# Side-chain preferences of a minibinder against a bacterial Knr4/Smi1-like protein

## The starting design and its site

The starting design was a helical minibinder of 90 residues, set against a bacterial Knr4/Smi1-like domain-containing protein, or possibly one domain of it. All structures and binding effects described here were computed rather than measured.

Target sequence: MFDDLEALVAQRPRVKVFSGRQVDPGLIQDAEDELGIPLPESYKEWLLNFGNLRVGAYPVLTLAPRDVRDISDSDLIYNFRLDARDGGLPVGYISLHLPDTDESFYFDASNGLINGEYPVVRRDWFDGRYEPFAENFRHFLGKIIRLA

Starting design: HNLSEEEFRREVAKKEALEIKKIAKEKIEYMKNPKNIKSLEGALYLIPDLESIVEFVDENIENYKKLEKELEKFEGTIERVVEFIKKYKK

Co-folded model of the target and the binder:
């Protein structure tokens, strides 16, 4: 999947991948400990090899270094904490990509891992409904890049 | 001649967005200089967050409704970056 990532991104001017940051494995363990559930395998693979992609102004959420985790809008756990404080998400939903007020994307962990993965759901903010979007993170990533 | 409500909102949102963009660019340049900041890893991680704000403003400068929706979030992001800078400045 990630072997052709640079070529795919090059065709999409609004999509950016920032070099120089791969997520330390210890940060993944810290995140799983706080979430109380495992992260899906394709997302962990992406974190370890890239961990940084933006569509326009909006990142796919990642894991920030510890000294900035509590302040970075792009951090998964930062957003998880905000979601828990604010309420309103279905149980088992974890914010993954929050591009603007028109839509947002979540891992749906409510049924646990299926073949090491969670499906990704999309919320349409116009009508507030959640709908299936991708089978897993790998499919999600390819899809948002192609749609950008 | 008085501005319509829409014209006024458009001008206010644009002015505020440009000020936020200016501040974001200033903090980017500050953090890029390793003489200014102790936590280079943290700074390099935060710079894309601020670059995203600059790009959003550039992309949406004529869409005051989108600007209005995001300005409070961007101000919060900048405030947290300022706190990081205060904590880690050399």
């Amino acid at each position: 999947m990630f072997d052709d990532l640079e070529a795919l991104v090059a065709q999409r001017p609004r999509v950016k991948v920032f070099s120089g940051r791969q997520v330390d494995p210890g940060l993944i363990q810290d995140a799983e400990d706080e979430l109380g559930i495992p992260l899906p395998e394709s997302y962990k693979e992406w974190l370890l090899n890239f961990g940084n992609l933006r569509v326009g102004a909006y990142p796919v959420l990642t894991l920030a270094p510890r000294d900035v985790r509590d302040i970075s809008d792009s951090d998964l756990i930062y957003n998880f904490r905000l979601d828990a404080r604010d309420g309103g998400l279905p149980v088992g939903y974890i914010s993954l990509h929050l591009p603007d007020t028109d839509e947002s994307f979540y891992f749906d962990a409510s049924n646990g891992l299926i073949n090491g993965e969670y499906p990704v759901v999309r919320r349409d903010w116009f009508d507030g409904r959640y709908e299936p979007f991708a089978e897993n993170f790998r499919h999600f990533l390819g899809k948002i890049i192609r749609l950008a | 001649h008085n501005l319509s409500e829409e014209e006024f909102r458009r001008e206010v949102a644009k002015k505020e967005a440009l000020e936020i963009k200016k501040i974001a660019k200033e903090k980017i340049e500050y953090m890029k200089n390793p003489k200014n900041i102790k936590s280079l890893e943290g700074a390099l991680y935060l710079i894309p967050d601020l670059e995203s704000i600059v790009e959003f403003v550039d992309e949406n400068i004529e869409n005051y409704k989108k600007l209005e929706k995001e300005l409070e979030k961007f101000e919060g992001t900048i405030e947290r970056v300022v706190e990081f800078i205060k904590k880690y400045k050399k």

The binder laid its second and third helices across a site made mostly of loops. Its Y45, L46 and F84 gathered around the target's V68, while its D49 and R80 made polar contacts along the target's I71–S74 stretch. Farther out, binder E55 paired with target K16, and binder K66 with target D100. Each variant was built on the current lead, the best design up to that point, and compared with it.

## The target's P65–S74 loop and its borders

For Y45->L, the predicted binding outlook was neutral. The binder's tyrosine had lain against target T62, A64, P65, V68 and S72 and hydrogen-bonded to S74. Leucine kept only A64, P65 and V68, while binder L46 picked up target S72. The ring and hydroxyl appeared dispensable, but the starting design remained the lead.

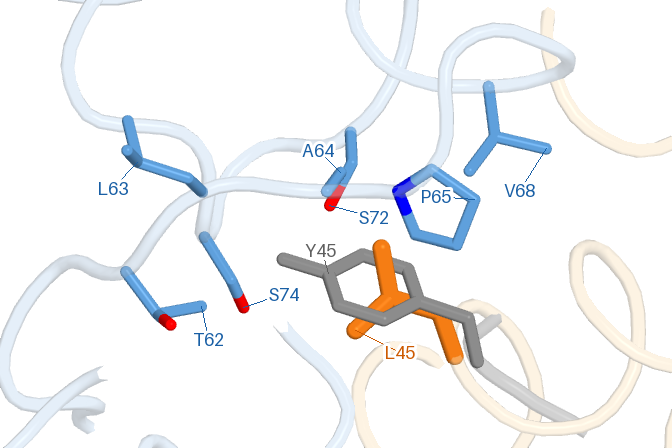
Y45->L beside target A64, P65, V68 and S74, with the old side chain in gray, the new one in orange and target residues in blue. In every panel, a dashed line is a polar contact in that particular model; some don't hold up in repeat predictions, and the text doesn't count them.

Judged against the current lead, the R80->K variant had a looser predicted hold. The binder's arginine had hydrogen-bonded to the target's I71 backbone and Y78, and formed a salt bridge with D73. Lysine still reached I71 and Y78 but lost the backbone bond and the bridge. Positive charge alone was apparently insufficient, perhaps because arginine's broad guanidinium group can serve several partners at once.

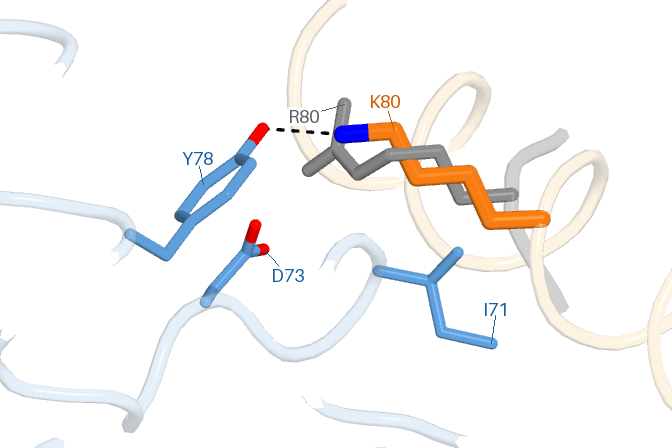
R80->K with target I71, D73 and Y78.

The binder was next altered by E51->K + K69->R + F84->D, and its modeled grip was greatly loosened, leaving no reliable placement on the target. Previously, binder E51 had grazed target F18, K69 had hydrogen-bonded to target T101, and F84 had covered target V68 and I71. A carboxylate against those nonpolar residues was a plausible liability, although no replacement could be blamed individually.

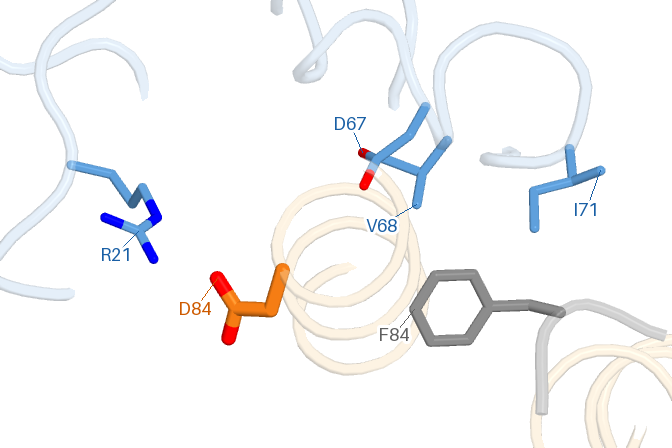
F84->D near target V68 and I71, with the variant laid onto the earlier design's pose.

When L46->K was modeled, the complex was severely destabilized and its arrangement became uncertain. The binder's leucine had nestled against target V68 and I71. Lysine would presumably have to shed water from its charged tip to occupy that hydrophobic patch.

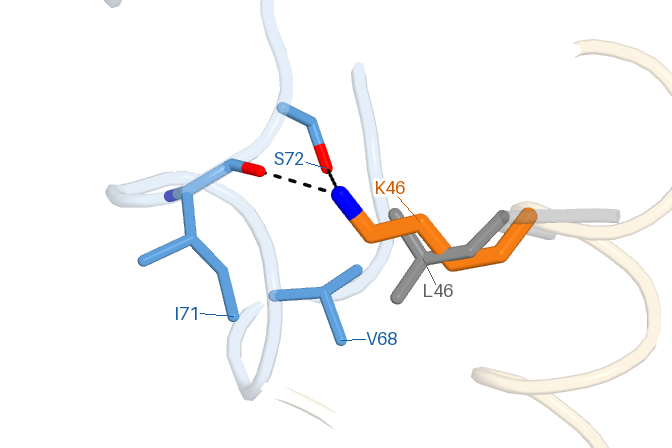
L46->K with target V68, I71 and S72.

## Charged contacts along the two helices

Incorporating K66->R left predicted affinity essentially unaltered, and the lead stayed as it was. Both binder side chains formed a salt bridge with target D100, suggesting that either kind of positive group suited this position.

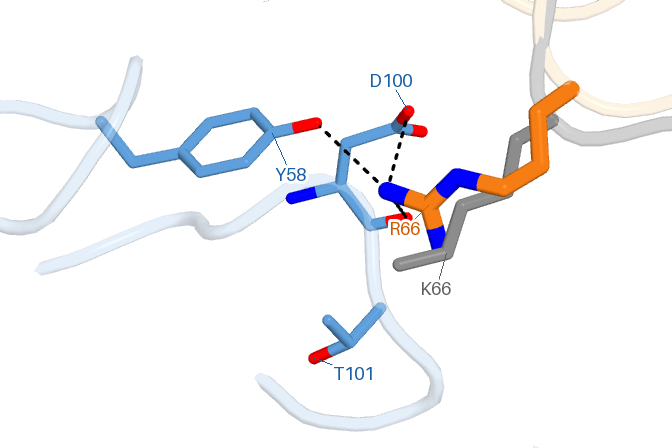
K66->R with target Y58, D100 and T101.

For E51->F, the computed outlook was strongly negative, and no dependable binding mode emerged. The binder's glutamate had only brushed target F18, so lost contacts did not explain the result. A bulky ring may have fitted poorly here, or the negative charge may have mattered near the target's basic residues.

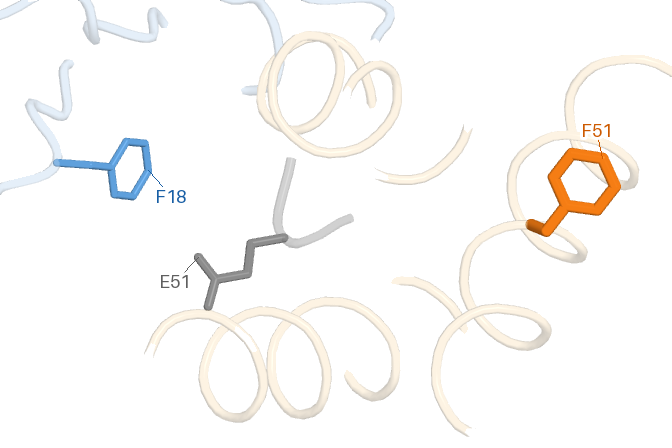
E51->F beside target F18, with the variant laid onto the earlier design's pose.

The L40->F + D49->L + E70->F + R80->V variant had a far looser predicted hold than the current lead and could not be placed with confidence. Binder L40 and E70 had made little or no contact. Binder D49, however, had bridged to target R54 and hydrogen-bonded to S72 and S74, and R80 had engaged target I71, D73 and Y78. Nonpolar side chains could not reproduce these polar bonds, a likely contributor to the loss.

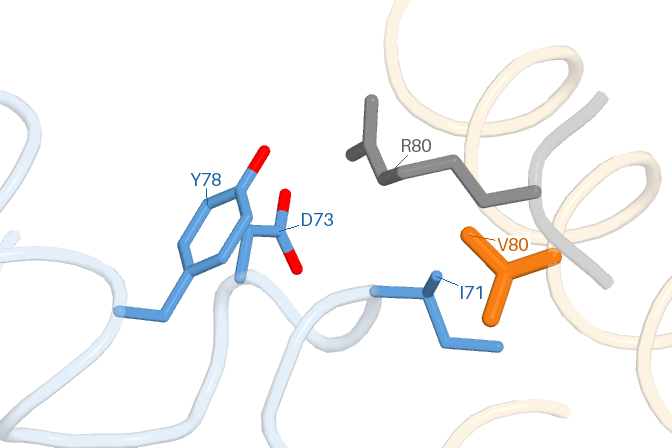
R80->V with target I71, D73 and Y78.

With L44->Q + D49->Q + R80->F, the binder's modeled grip was loosened. Its position 44 made no lasting contact in either form, and Q49 merely skimmed target S74. Binder F80 rested on target I71, D73 and Y78 without arginine's hydrogen bonds or salt bridge. New contacts with target Y58 and D102 apparently did not compensate.

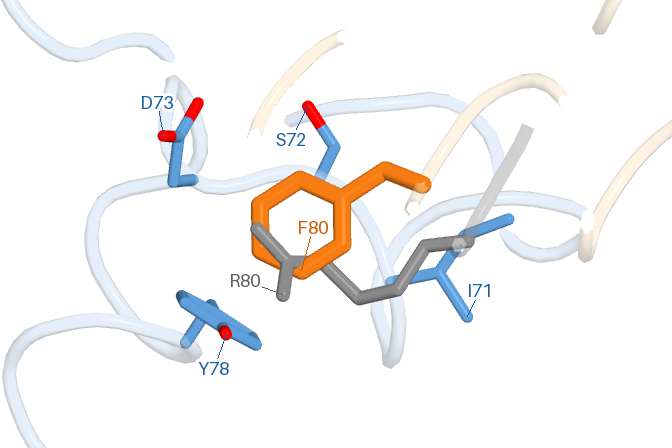
R80->F with target I71, S72, D73 and Y78.

When F84->L was modeled, the complex was destabilized. Leucine touched target V68 and I71 just as phenylalanine had, but binder Y45 lost its contacts with target V68, S72 and S74. The cost may therefore have come from a shift in neighboring packing particular to this design.

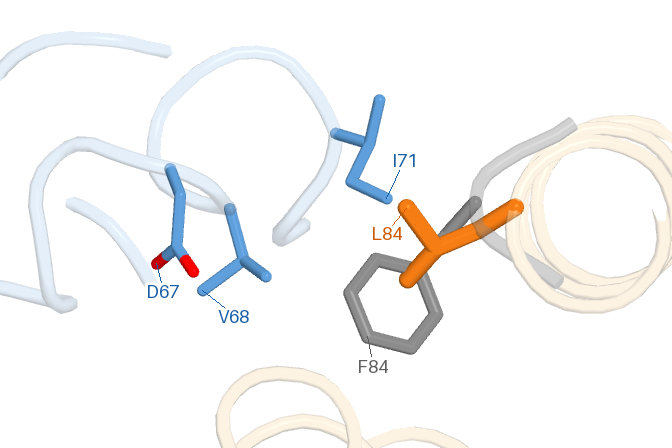
F84->L with target D67, V68 and I71.

Incorporating E55->A made little difference to expected affinity and was not carried forward. The binder gave up its salt bridge to target K16, and alanine only glanced off target R54. The bridge seemed to contribute little, as is common for ion pairs that compete with water.

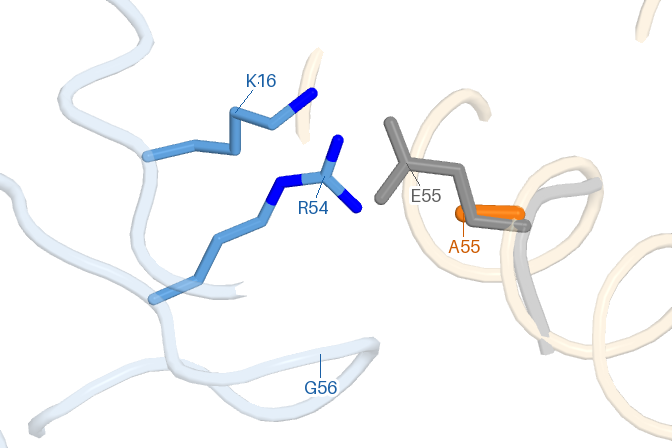
E55->A with target K16, R54 and G56.

For L44->I + D49->R + E51->D, the predicted outlook was neutral, leaving the lead unchanged. Binder R49 exchanged aspartate's bonds to target R54, S72 and S74 for a salt bridge to target D73 and a hydrogen bond to the A57 backbone. Binder I44 and D51 made no persistent contact, while E55 took up target R54. Partners of both signs lay within reach of position 49, which may explain why a charge reversal was tolerated.

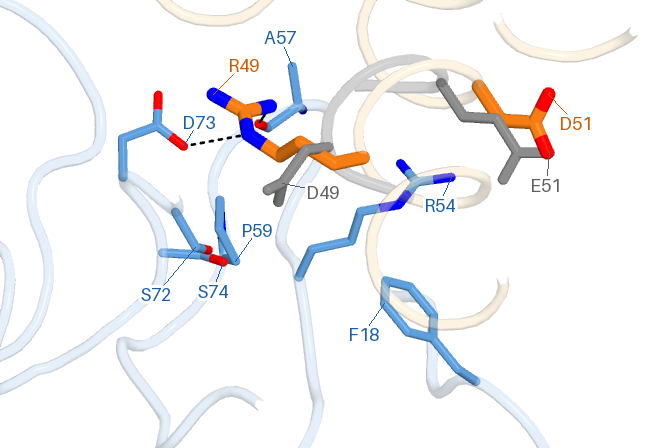
D49->R + E51->D among target F18, R54, A57, S72, D73 and S74.

## Helix 2 and the nonpolar patch around target V68

Relative to the current lead, L44->K + Y45->E + D49->E + E55->Q gave a much looser computed hold, with no trustworthy docked structure. The set put a charge where binder Y45 had met the nonpolar target residues A64, P65 and V68, and lengthened the side chain that had bonded to target S72 and S74. It also charged the noncontacting position 44 and neutralized the partner of target K16. These effects could not be separated.

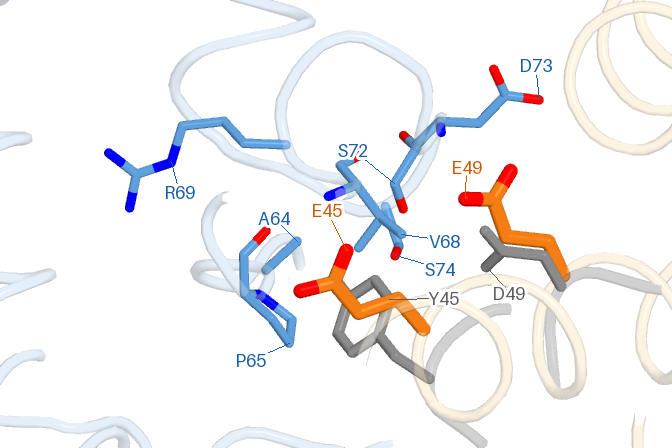
Y45->E + D49->E near target A64, P65, V68, S72 and S74, with the variant laid onto the earlier design's pose.

The binder was then altered by Y45->A, which greatly tightened its predicted grip and produced a new lead. Of the tyrosine's partners, alanine retained only target P65. Binder L46 now reached target S72, D49 gained a hydrogen bond to the target's D73 backbone, and E55 took over the bridge to target R54 from D49. The small side chain may have let helix 2 settle more favorably, an effect that leucine had evidently not achieved.

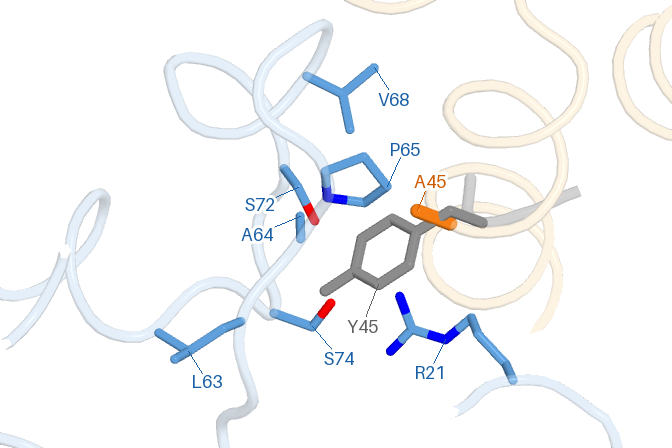
Y45->A with target A64, P65, V68, S72 and S74.

When K66->Y + K73->M + R80->K + F84->M was modeled on this lead, the complex was heavily destabilized and lacked a credible geometry. Binder K66 and K73 had been only marginally in touch with target D100 and D73, respectively, whereas F84 had covered target V68 and I71. R80->K had already been unfavorable alone and probably contributed, but the other shares were unknown.

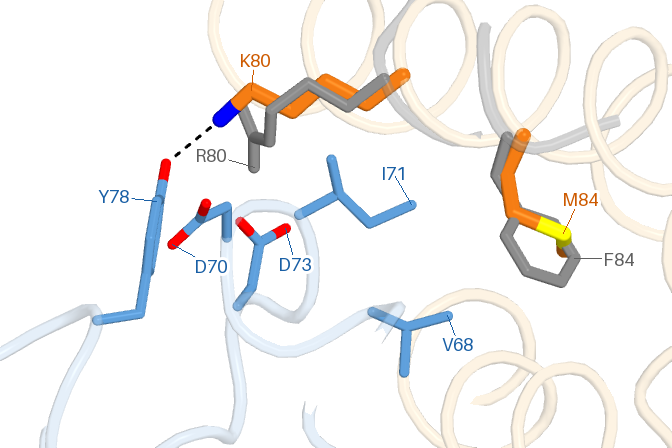
R80->K + F84->M with target V68, I71, D73 and Y78.

## The target's basic flank and the region of D67

Incorporating S39->D + P48->D + E70->M boosted predicted affinity, and all three replacements entered the lead. The binder's proline had scarcely reached target N52 and R54, whereas D48 formed a salt bridge with target R21. Binder D39 traded a hydrogen bond to target D67 for an approach between like charges, and M70 lost glutamate's contact with target D100. The new bridge, perhaps helped by removing a proline from a helix, was a plausible source of the gain, though neither effect was isolated.

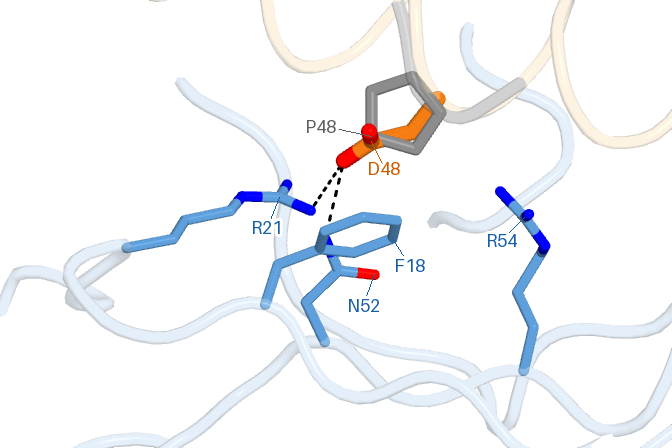
P48->D with target F18, R21, N52 and R54.

For E51->D + L71->K + F74->H + F84->V, the modeled outlook was positive, and this variant became the lead. Binder D51 preserved the bridge that E51 had by then formed with target R54, and binder positions 71 and 74 remained out of regular contact. Binder V84 met target I71, whereas F84 had been resting on V68. The backbones of binder E41 and G42 gained hydrogen bonds to target D67, and D39's repulsion with that residue disappeared, although E41's own charge now lay near it. This reseating may have helped, but could not be assigned to one replacement.

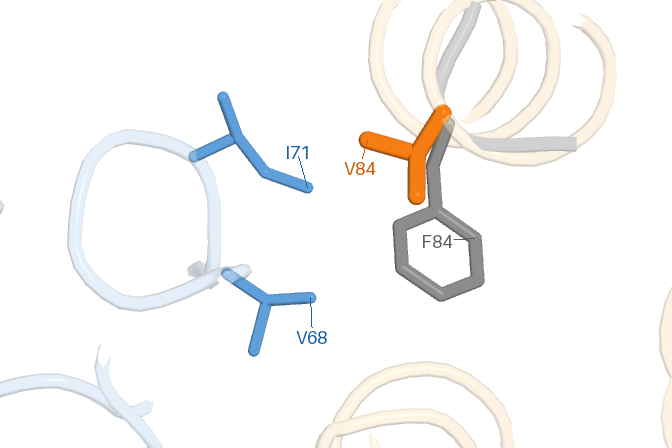
F84->V with target V68 and I71.

Judged against the current lead, the E41->V variant's predicted hold was neither firmer nor looser, so glutamate was retained. Valine removed the like-charge approach to target D67 while keeping the backbone bond to it and the packing on target P65. The repulsion had apparently cost little.

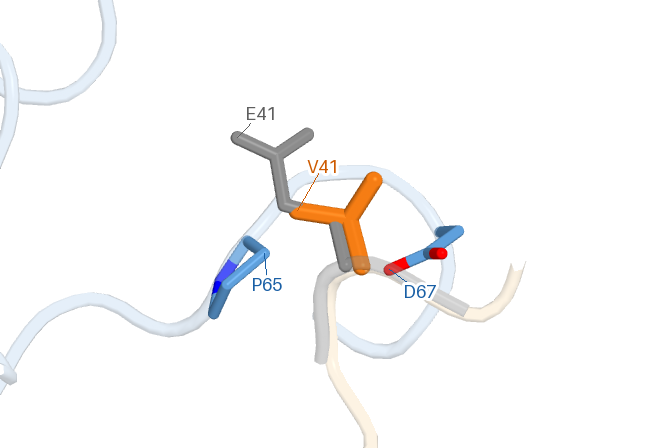
E41->V with target P65 and D67.

Under E5->R + A45->Y + S52->G + K73->S, the binder's computed grip stayed much as it was, and the set was not adopted. The restored tyrosine lay against target R21, T62, A64 and P65, without its original bond to S74. Binder position 5 remained off the interface, position 52 stayed in faint contact, and S73 lost lysine's bridge to target D100, while D48 gained one to target R54. Alanine's earlier advantage may thus have depended on its surroundings, or been offset here by the other changes.

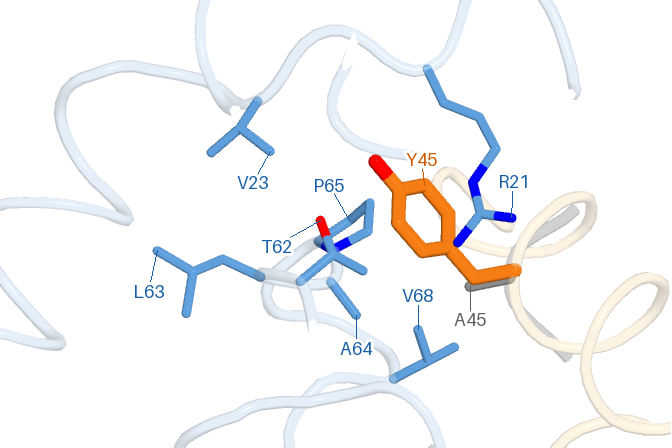
A45->Y with target R21, T62, A64 and P65.

When D48->V + T77->D + R80->L was modeled, the complex was sharply destabilized. Binder V48 touched target F18 and N52 but lost the bridge to R21. Binder D77 replaced a hydrogen bond to target D73 with a repulsion, and L80 kept only packing on target I71. The backbone bonds to target D67 also vanished. Polar complementarity had deteriorated in several places, any of which could have contributed.

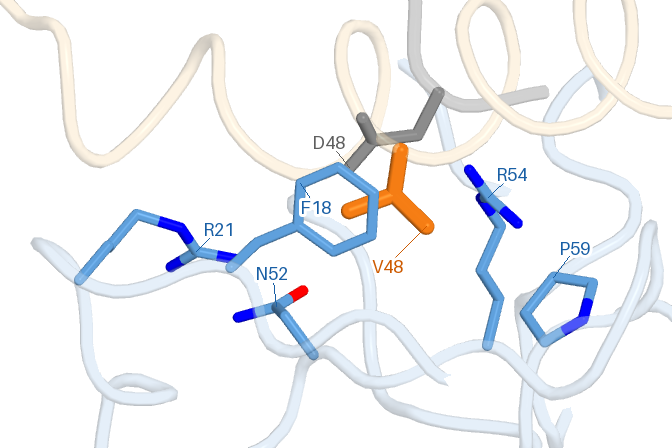
D48->V with target F18, R21, N52 and R54.

## The interface as a whole

The best design carried S39->D + Y45->A + P48->D + E51->D + E70->M + L71->K + F74->H + F84->V. It was predicted to bind far better than the starting design, with a confidently modeled interface.

Final design: HNLSEEEFRREVAKKEALEIKKIAKEKIEYMKNPKNIKDLEGALALIDDLDSIVEFVDENIENYKKLEKMKEKHEGTIERVVEVIKKYKK

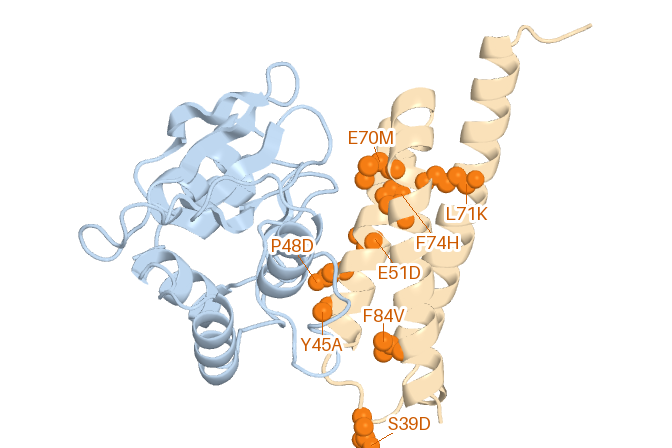
The whole final complex, with the target in pale blue, the binder in pale orange and side chains that differ from the start as orange spheres.

The predictions favored a hydrophobic center surrounded by matched polar groups. Single replacements supported leucine at binder position 46, against target V68 and I71, and arginine at 80, engaging the target's I71 backbone, D73 and Y78. Alanine at binder position 45 gave the largest isolated gain, although tyrosine was tolerated in a later combination. Binder position 84 was best kept nonpolar, with the preferred shape apparently depending on its neighbors.

Around this center, the models favored acidic binder residues at 48 and 51, facing target R21 and R54, though the evidence came mainly from combined replacements. Binder D49 bonded to the target's S72–S74 stretch, where arginine also found a partner, and binder T77 offered a neutral hydrogen bond to target D73. The side chains at binder positions 41 and 55 were more forgiving, and 66 accepted lysine or arginine. The predictions argued most clearly against lysine at 46, phenylalanine at 51 and loss of arginine at 80, and more tentatively against acidic residues at 45, 77 or 84.